User: The target is a DUF2004 domain-containing protein from Bacteroidota.

Target sequence: MEQFELPYFGKVDVDRLTEEQEYMEIDFQGRKVILMWFAEEINETYFQNAKTILDDLDTFDKNNLSLLYQEFDNSEDKTVLEYLEYHLEEMHEKFTKIIGDSSTKSEKTQKLLHALKLKAIAFHDDEIVPDYVLNQEISDQVLGIYINENLEKRIAWES

Starting minibinder: MKLLRKIVEVRAFYDEEDGLYVIRFDTKVGAATLRVDKLNYERQMKRLEGLGVEVIVLDRFEEVPNEKLARRIFRLLMAAGR

Backbone model:
């Protein structure tokens, strides 16, 4: 029986997860972040990737945010821009404090971009997926970053 | 995922006054209701269908304020549907 020990989760036996291990709230930077475990088959590489992420969530978060900031300007894949514009167009009044006195759509979306926060990390068989949100009390929409075994990242707008 | 298997009944209606969809989950550990926009509603209906969970569409029903349980179910549905 192969067991892996991970921060927050403790000993993980993918065949015998506790209900708490499947869905955990942790404190991260004064915020609640959700860890969700779905993986049923993992290998040593997956374990090491998960351990590296969980050992230093701050660095993981900063790297993911840096990617989201870069992808905001990607003219070939506008997923991040469209996510932010959706919130500006459909929920503008709910983000007044973040937007402040900005005068242009570009300035407003830039301010929303920098308000993105890590909300959850899902551990799937082949991928580890952190979710970034503006305000989950207001919006059900998330930006998921799919991280494969080779640590390659892709972004999807989901709900 | 153990919580998703505890779902007993799901009901939904569209509230024309605020333009939101109302989804109520009845589970073995409690009931919970959440109001969501159209995009989220459509995705959740797809996910519930994929799990073989029938959604009963009604004109209205009693809402149960248990946002923590409802949001937990939504997060689990989204993540499981990946």
């Amino acid at each position: 029986m192969e067991q892996f020990e991970l921060p927050y989760f403790g000993k993980v036996d993918v065949d015998r997860l506790t209900e708490e291990q499947e869905y955990m709230e942790i404190d991260f930077q004064g915020r609640k972040v959700i860890l969700m475990w779905f993986a049923e088959e993992i290998n040593e590489t997956y374990f090491q990737n998960a351990k590296t992420i969980l050992d230093d969530l701050d660095t993981f978060d900063k790297n993911n945010l840096s990617l989201l900031y870069q992808e905001f300007d990607n003219s070939e894949d506008k997923t991040v821009l469209e996510y932010l514009e959706y919130h500006l167009e459909e929920m503008h009044e709910k983000f007044t404090k973040i937007i402040g006195d900005s005068s242009t759509k570009s300035e407003k979306t830039q301010k929303l971009l920098h308000a993105l926060k890590l909300k959850a990390i899902a551990f799937h068989d082949d991928e580890i997926v952190p979710d970034y949100v503006l305000n989950q009390e207001i919006s059900d929409q998330v930006l998921g970053i799919y991280i494969n075994e080779n640590l390659e990242k892709r972004i999807a707008w989901e709900s | 995922m153990k919580l998703l298997r505890k779902i007993v009944e799901v009901r939904a209606f569209y509230d024309e006054e605020d333009g939101l969809y109302v989804i109520r989950f009845d589970t073995k550990v409690g009931a919970a209701t959440l109001r969501v926009d159209k995009l989220n509603y459509e995705r959740q209906m797809k996910r519930l269908e994929g799990l073989g969970v029938e959604v009963i569409v009604l004109d209205r029903f009693e809402e149960v304020p248990n946002e923590k349980l409802a949001r937990r179910i939504f997060r689990l549905l989204m993540a499981a549907g990946r």

Advisor: All structures and outcomes here are computed predictions of the binding interface, not measurements.

User: Does p.Leu3Lys/p.Val36Tyr/p.Arg75Trp/p.Arg82Tyr favour binding or disfavour it?

Advisor: The prediction disfavours it, and the binder cannot be placed reliably. Originally, binder Arg75 hydrogen-bonds to target Tyr23, and binder Arg82 forms salt bridges with target Asp131 and Glu158. Losing that charge pairing may matter, though no mutation is isolated. The starting design remains the incumbent.

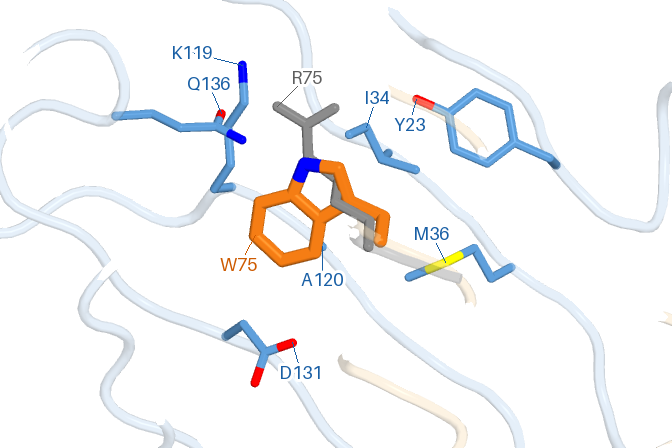
Binder p.Arg75Trp near target Tyr23, Ile34 and Lys119, with the old side chain gray, the new orange and target residues blue. In every panel, a dashed line is a polar contact in that particular model; the text counts only contacts that most of the models share.

User: Which way does binding move with p.Arg47Leu/p.Arg72Leu/p.Arg75Met/p.Arg82Lys?

Advisor: Sharply downward in the model, with no dependable pose. The original arginines reach the target's Ser159 backbone, Tyr23 and acidic side chains. Lysine keeps the charge at binder position 82, but may not replace arginine's broad hydrogen-bonding group.

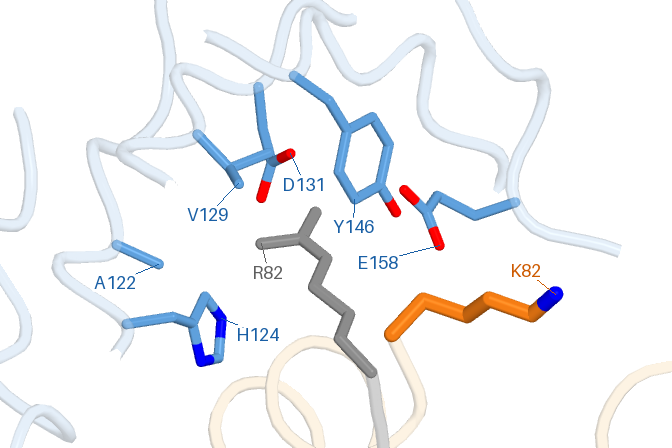
Binder p.Arg82Lys near target Asp131, Tyr146 and Glu158.

User: What does p.Met78Leu do to affinity?

Advisor: Predicted affinity is about the same, so the incumbent stays. In the binder's third helix, methionine rests against target Val142 and Ser159, while leucine reaches only Ser159. That hydrophobic contact with Val142 seems dispensable.

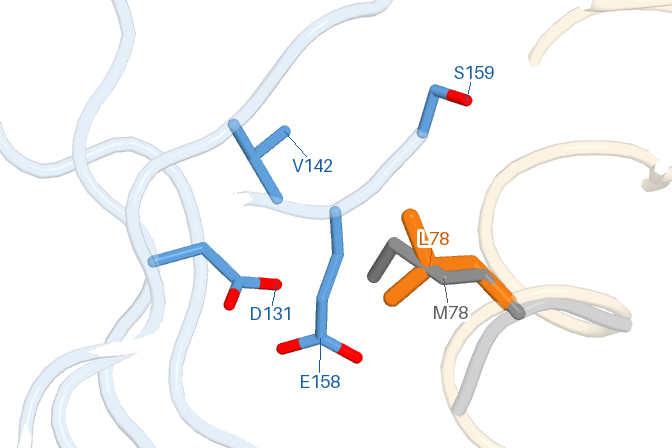
Binder p.Met78Leu near target Val142 and Ser159.

User: Would I regret ordering p.Asn40His/p.Arg75Lys?

Advisor: Probably; predicted binding gets much worse, and the pose is uncertain. In the incumbent, binder Asn40 hydrogen-bonds to target Asp140, and binder Arg75 lies against target Tyr23 and Ile34. Either substitution could be responsible.

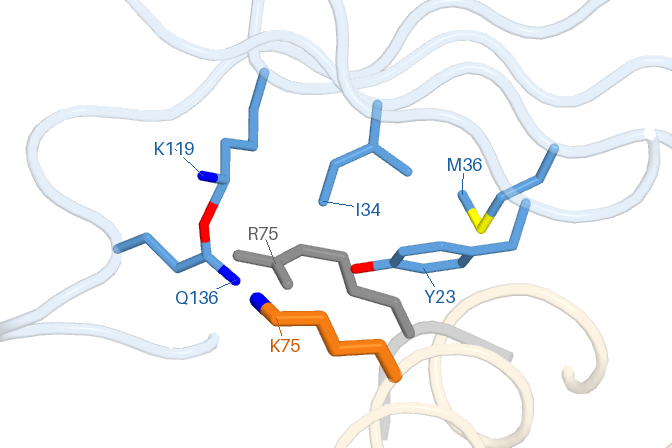
Binder p.Arg75Lys near target Tyr23 and Ile34.

User: Is binding favoured by p.Met1Leu/p.Asn40His/p.Lys68Phe/p.Arg72Lys?

Advisor: It is predicted to be strongly disfavoured, with no trustworthy placement. Originally, binder Met1 touches target Glu22 and Phe38, binder Lys68 grazes target Glu25, and binder Arg72 rests on target Tyr23. Histidine at binder position 40 recurs, making it a suspect, though never tested alone.

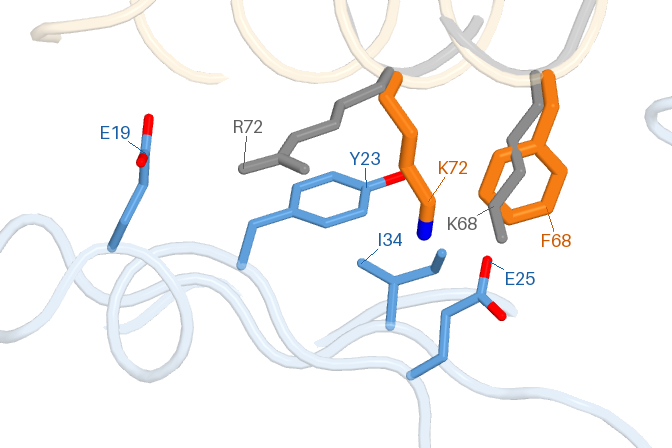
Binder p.Lys68Phe/p.Arg72Lys, overlaid on the earlier pose, near target Tyr23 and Glu25.

User: In which direction does p.Lys2Val/p.Arg43Leu/p.Arg72Asn/p.Arg75Lys take binding?

Advisor: Steeply downward, by prediction, again without a reliable pose. Valine and leucine cannot make the side-chain hydrogen bonds that binder Lys2 and Arg43 offer to target Leu17 and Ser159. Binder Arg75 is also replaced, another shared suspect.

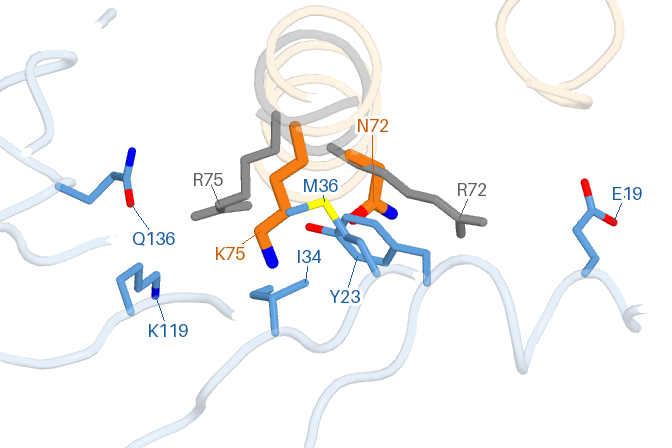
Binder p.Arg72Asn/p.Arg75Lys, overlaid on the earlier pose, near target Tyr23 and Ile34.

User: How does p.Asn40Thr affect affinity?

Advisor: It raises predicted affinity and becomes the incumbent. In the binder's second helix, threonine stays against target Asp140 but hydrogen-bonds to target Gln141 instead. Binder Phe74 also gains contact with that aspartate. The compact side chain may let this target loop settle more snugly.

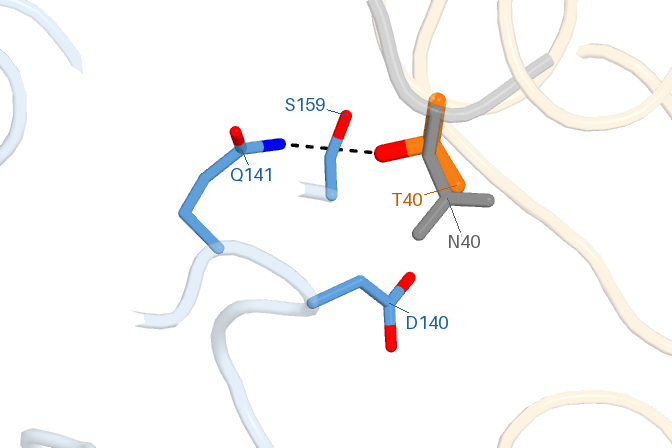
Binder p.Asn40Thr near target Asp140 and Gln141.

User: Is p.Arg43Lys/p.Arg72Met/p.Met78Arg an order I'd regret?

Advisor: No, modelled binding improves, and all three mutations carry forward. Binder Lys43 touches target Ser159 without the former hydrogen bond, and binder Met72 keeps contact with target Tyr23. Binder Arg78 preserves methionine's packing and adds a hydrogen bond to the target's Asp140 backbone. Its long stem and polar tip may suit this mixed surface, but the credit is shared.

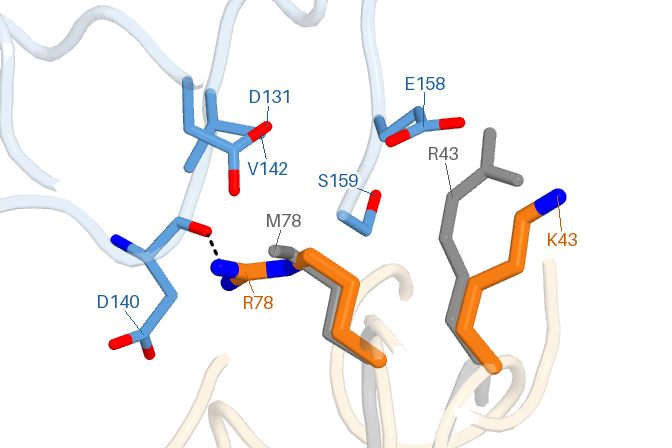
Binder p.Arg43Lys/p.Met78Arg near target Asp140, Val142 and Ser159.

User: Does p.Met1Tyr/p.Lys6His help or hinder binding?

Advisor: It hinders predicted binding, so the incumbent stands. Binder Tyr1 trades contact with target Glu22 for a hydrogen bond to target His124, while binder His6 loses lysine's salt bridge to target Glu19. The binder shifts and its Lys2 lets go, perhaps costing more than tyrosine gains.

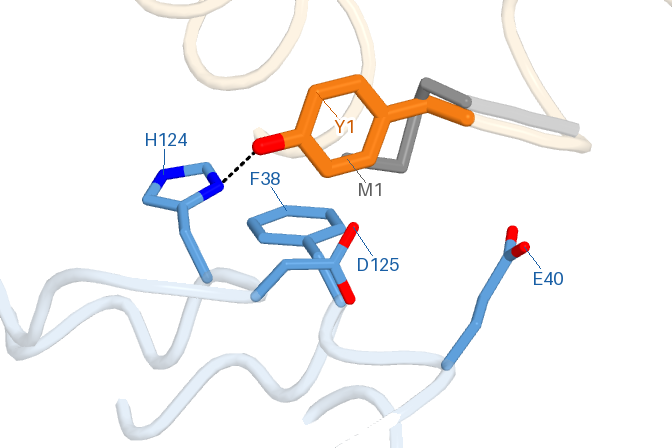
Binder p.Met1Tyr near target Phe38 and His124, with the old binder overlaid on the new pose.

User: Which way does binding go with p.Asp37Ser/p.Thr40Leu?

Advisor: Upward in the prediction, giving a new incumbent. Binder loop residue 37 exchanges its hydrogen bond to target Tyr86 for hydrogen bonds to target Asp140; neutral serine plausibly approaches that acid more easily than aspartate. Binder Leu40 loses the bond to target Gln141 but lies against Asp140 and Ser159. The pose shifts, bringing binder Lys68 and Arg71 onto target Tyr23.

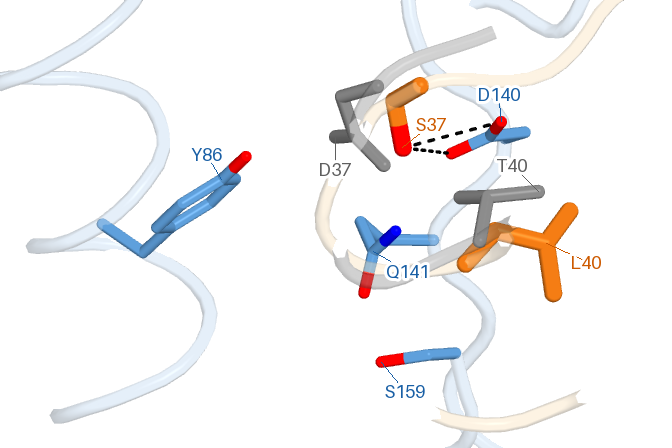
Binder p.Asp37Ser/p.Thr40Leu near target Tyr86, Asp140 and Ser159.

User: What happens to affinity with p.Ser37Gly/p.Leu40Phe/p.Lys68Asn/p.Arg71Lys?

Advisor: Computed affinity falls greatly, and the mutant is dropped. Binder Gly37 loses the hydrogen bonds to target Asp140, and binder Phe40 loses target Ser159. Binder positions 68 and 71 leave target Tyr23 as the pose moves. A new salt bridge from binder Lys71 to target Glu137 apparently cannot compensate.

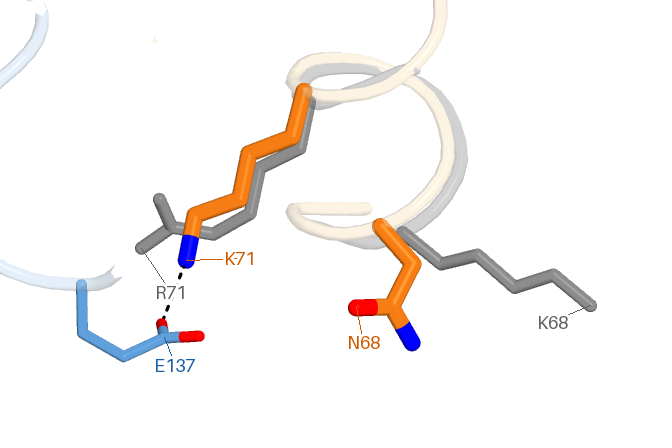
Binder p.Lys68Asn/p.Arg71Lys and target Glu137, with the old binder overlaid on the new pose.

User: Would ordering p.Leu39His be a mistake?

Advisor: Probably; predicted binding worsens, and leucine stays. In the binder's second helix, it nestles against target Tyr86 and Gln141, whereas histidine hydrogen-bonds to target Gln141 and Ser159. Hydrophobic contact with the tyrosine seems worth more than these polar bonds, which must compete with water.

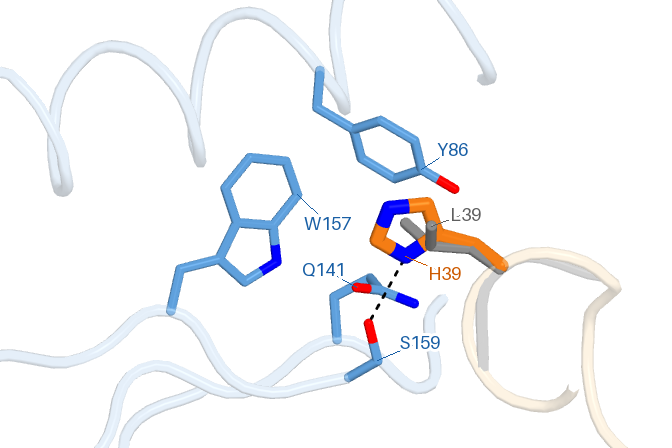
Binder p.Leu39His near target Tyr86, Gln141 and Ser159.

User: Does p.Arg5Glu favour binding or disfavour it?

Advisor: The model favours it, and it joins the incumbent. Neither side chain at this position in the binder's first helix touches the target consistently, so contacts do not explain the gain.

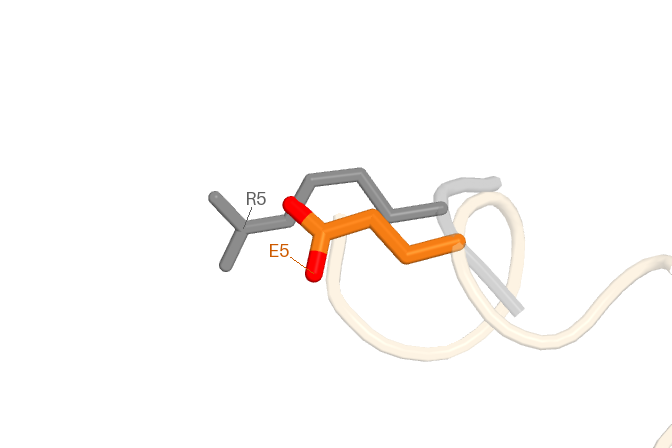
Binder p.Arg5Glu, with no target residue close enough to draw.

User: In which direction does p.Lys43Arg move binding?

Advisor: Neither, as far as the prediction shows, so lysine stays. Both side chains rest against target Ser159, suggesting that arginine's larger tip adds little here.

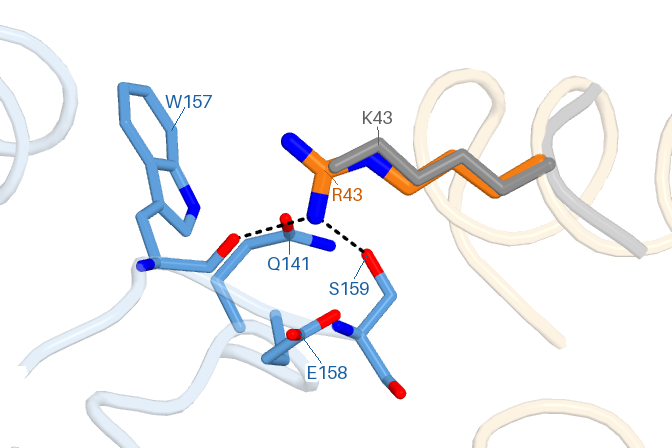
Binder p.Lys43Arg near target Ser159.

User: What does p.Leu40Thr/p.Lys43Val/p.Val53Tyr/p.Arg71Ser do to affinity?

Advisor: It raises modelled affinity and becomes the incumbent. Binder Thr40 adds hydrogen bonds to target Asp140 and Gln141, binder Val43 keeps contact with target Ser159, and position 53 still has no steady partner. Binder Ser71 gives up packing on target Tyr23 and Ile34 but removes a positive charge near target Lys119. Elsewhere, binder Glu67 pairs with target Lys32, while binder Arg47 and Arg78 lose salt bridges. Added hydrogen bonding and reduced repulsion may both contribute.

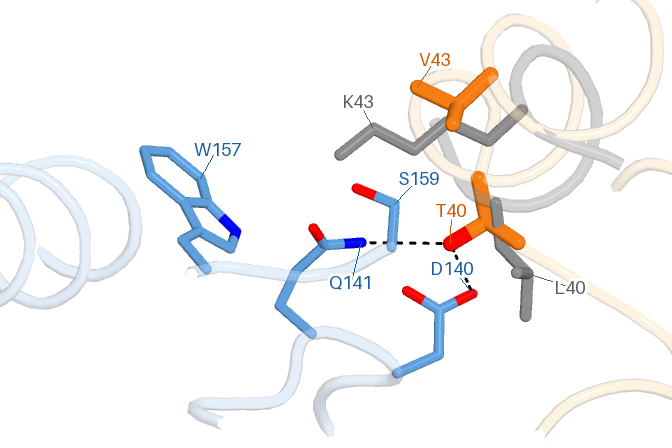
Binder p.Leu40Thr/p.Lys43Val near target Asp140, Gln141 and Ser159.

User: Would I regret p.Arg75Ala/p.Leu76Ile/p.Arg78Ala?

Advisor: Probably; predicted binding is far worse. In the incumbent, binder Arg75 lies across target Met36 and Phe38, forms salt bridges with Asp131 and Glu158, and hydrogen-bonds to Tyr146. Alanine keeps only the Met36 contact. Binder Ala78 disengages, and the pose shifts. Binder Ile76 retains target Phe38 and gains Tyr23, so the missing arginines are the likelier cause.

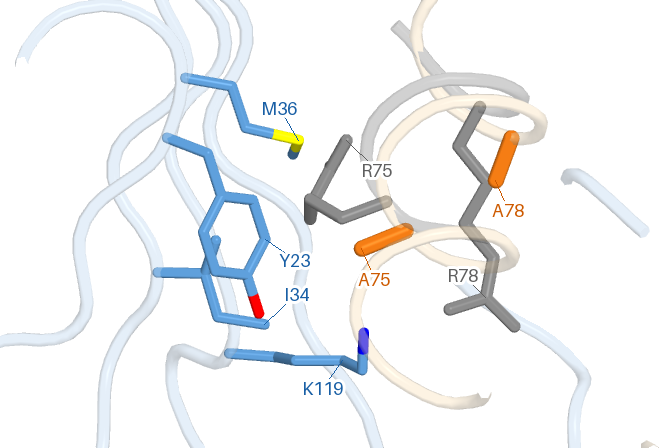
Binder p.Arg75Ala/p.Arg78Ala and target Tyr23, Met36 and Lys119, with the old binder overlaid on the new pose.

User: Which design is best overall?

Advisor: The incumbent, which carries p.Arg5Glu/p.Asp37Ser/p.Asn40Thr/p.Arg43Val/p.Val53Tyr/p.Arg71Ser/p.Arg72Met/p.Met78Arg. It is predicted to bind far better than the start, with a confidently modelled interface.

Final sequence: MKLLEKIVEVRAFYDEEDGLYVIRFDTKVGAATLRVSKLTYEVQMKRLEGLGYEVIVLDRFEEVPNEKLASMIFRLLRAAGR

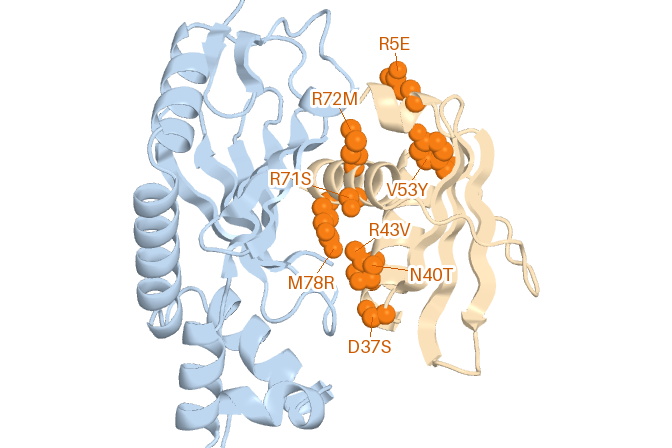
The final complex, with the target pale blue, the binder pale orange and side chains that differ from the start as orange spheres.

User: What does this target want from a binder?

Advisor: The predictions favour a helix that combines hydrophobic packing with long, positively charged side chains. Binder Met72 and Leu76 cover the target's Tyr23, Met36 and Phe38 patch. Binder Arg75 reaches target Asp131 and Glu158, while binder Arg78 and Arg82 lie along target Val142 and Tyr146 respectively.

At the target's Asp140 and Gln141 loop, they favour small hydroxyl-bearing residues, binder Ser37 and Thr40, though leucine also fits position 40. Beside them, hydrophobic binder Leu39 suits target Tyr86. Binder position 43 needs no charge, and Glu5 helps without an evident contact.

The predictions argue against histidine at binder position 39 and, less directly, against rings at 40 or replacing Arg75 or Arg82. Those latter changes always come with other mutations, so their individual costs remain uncertain.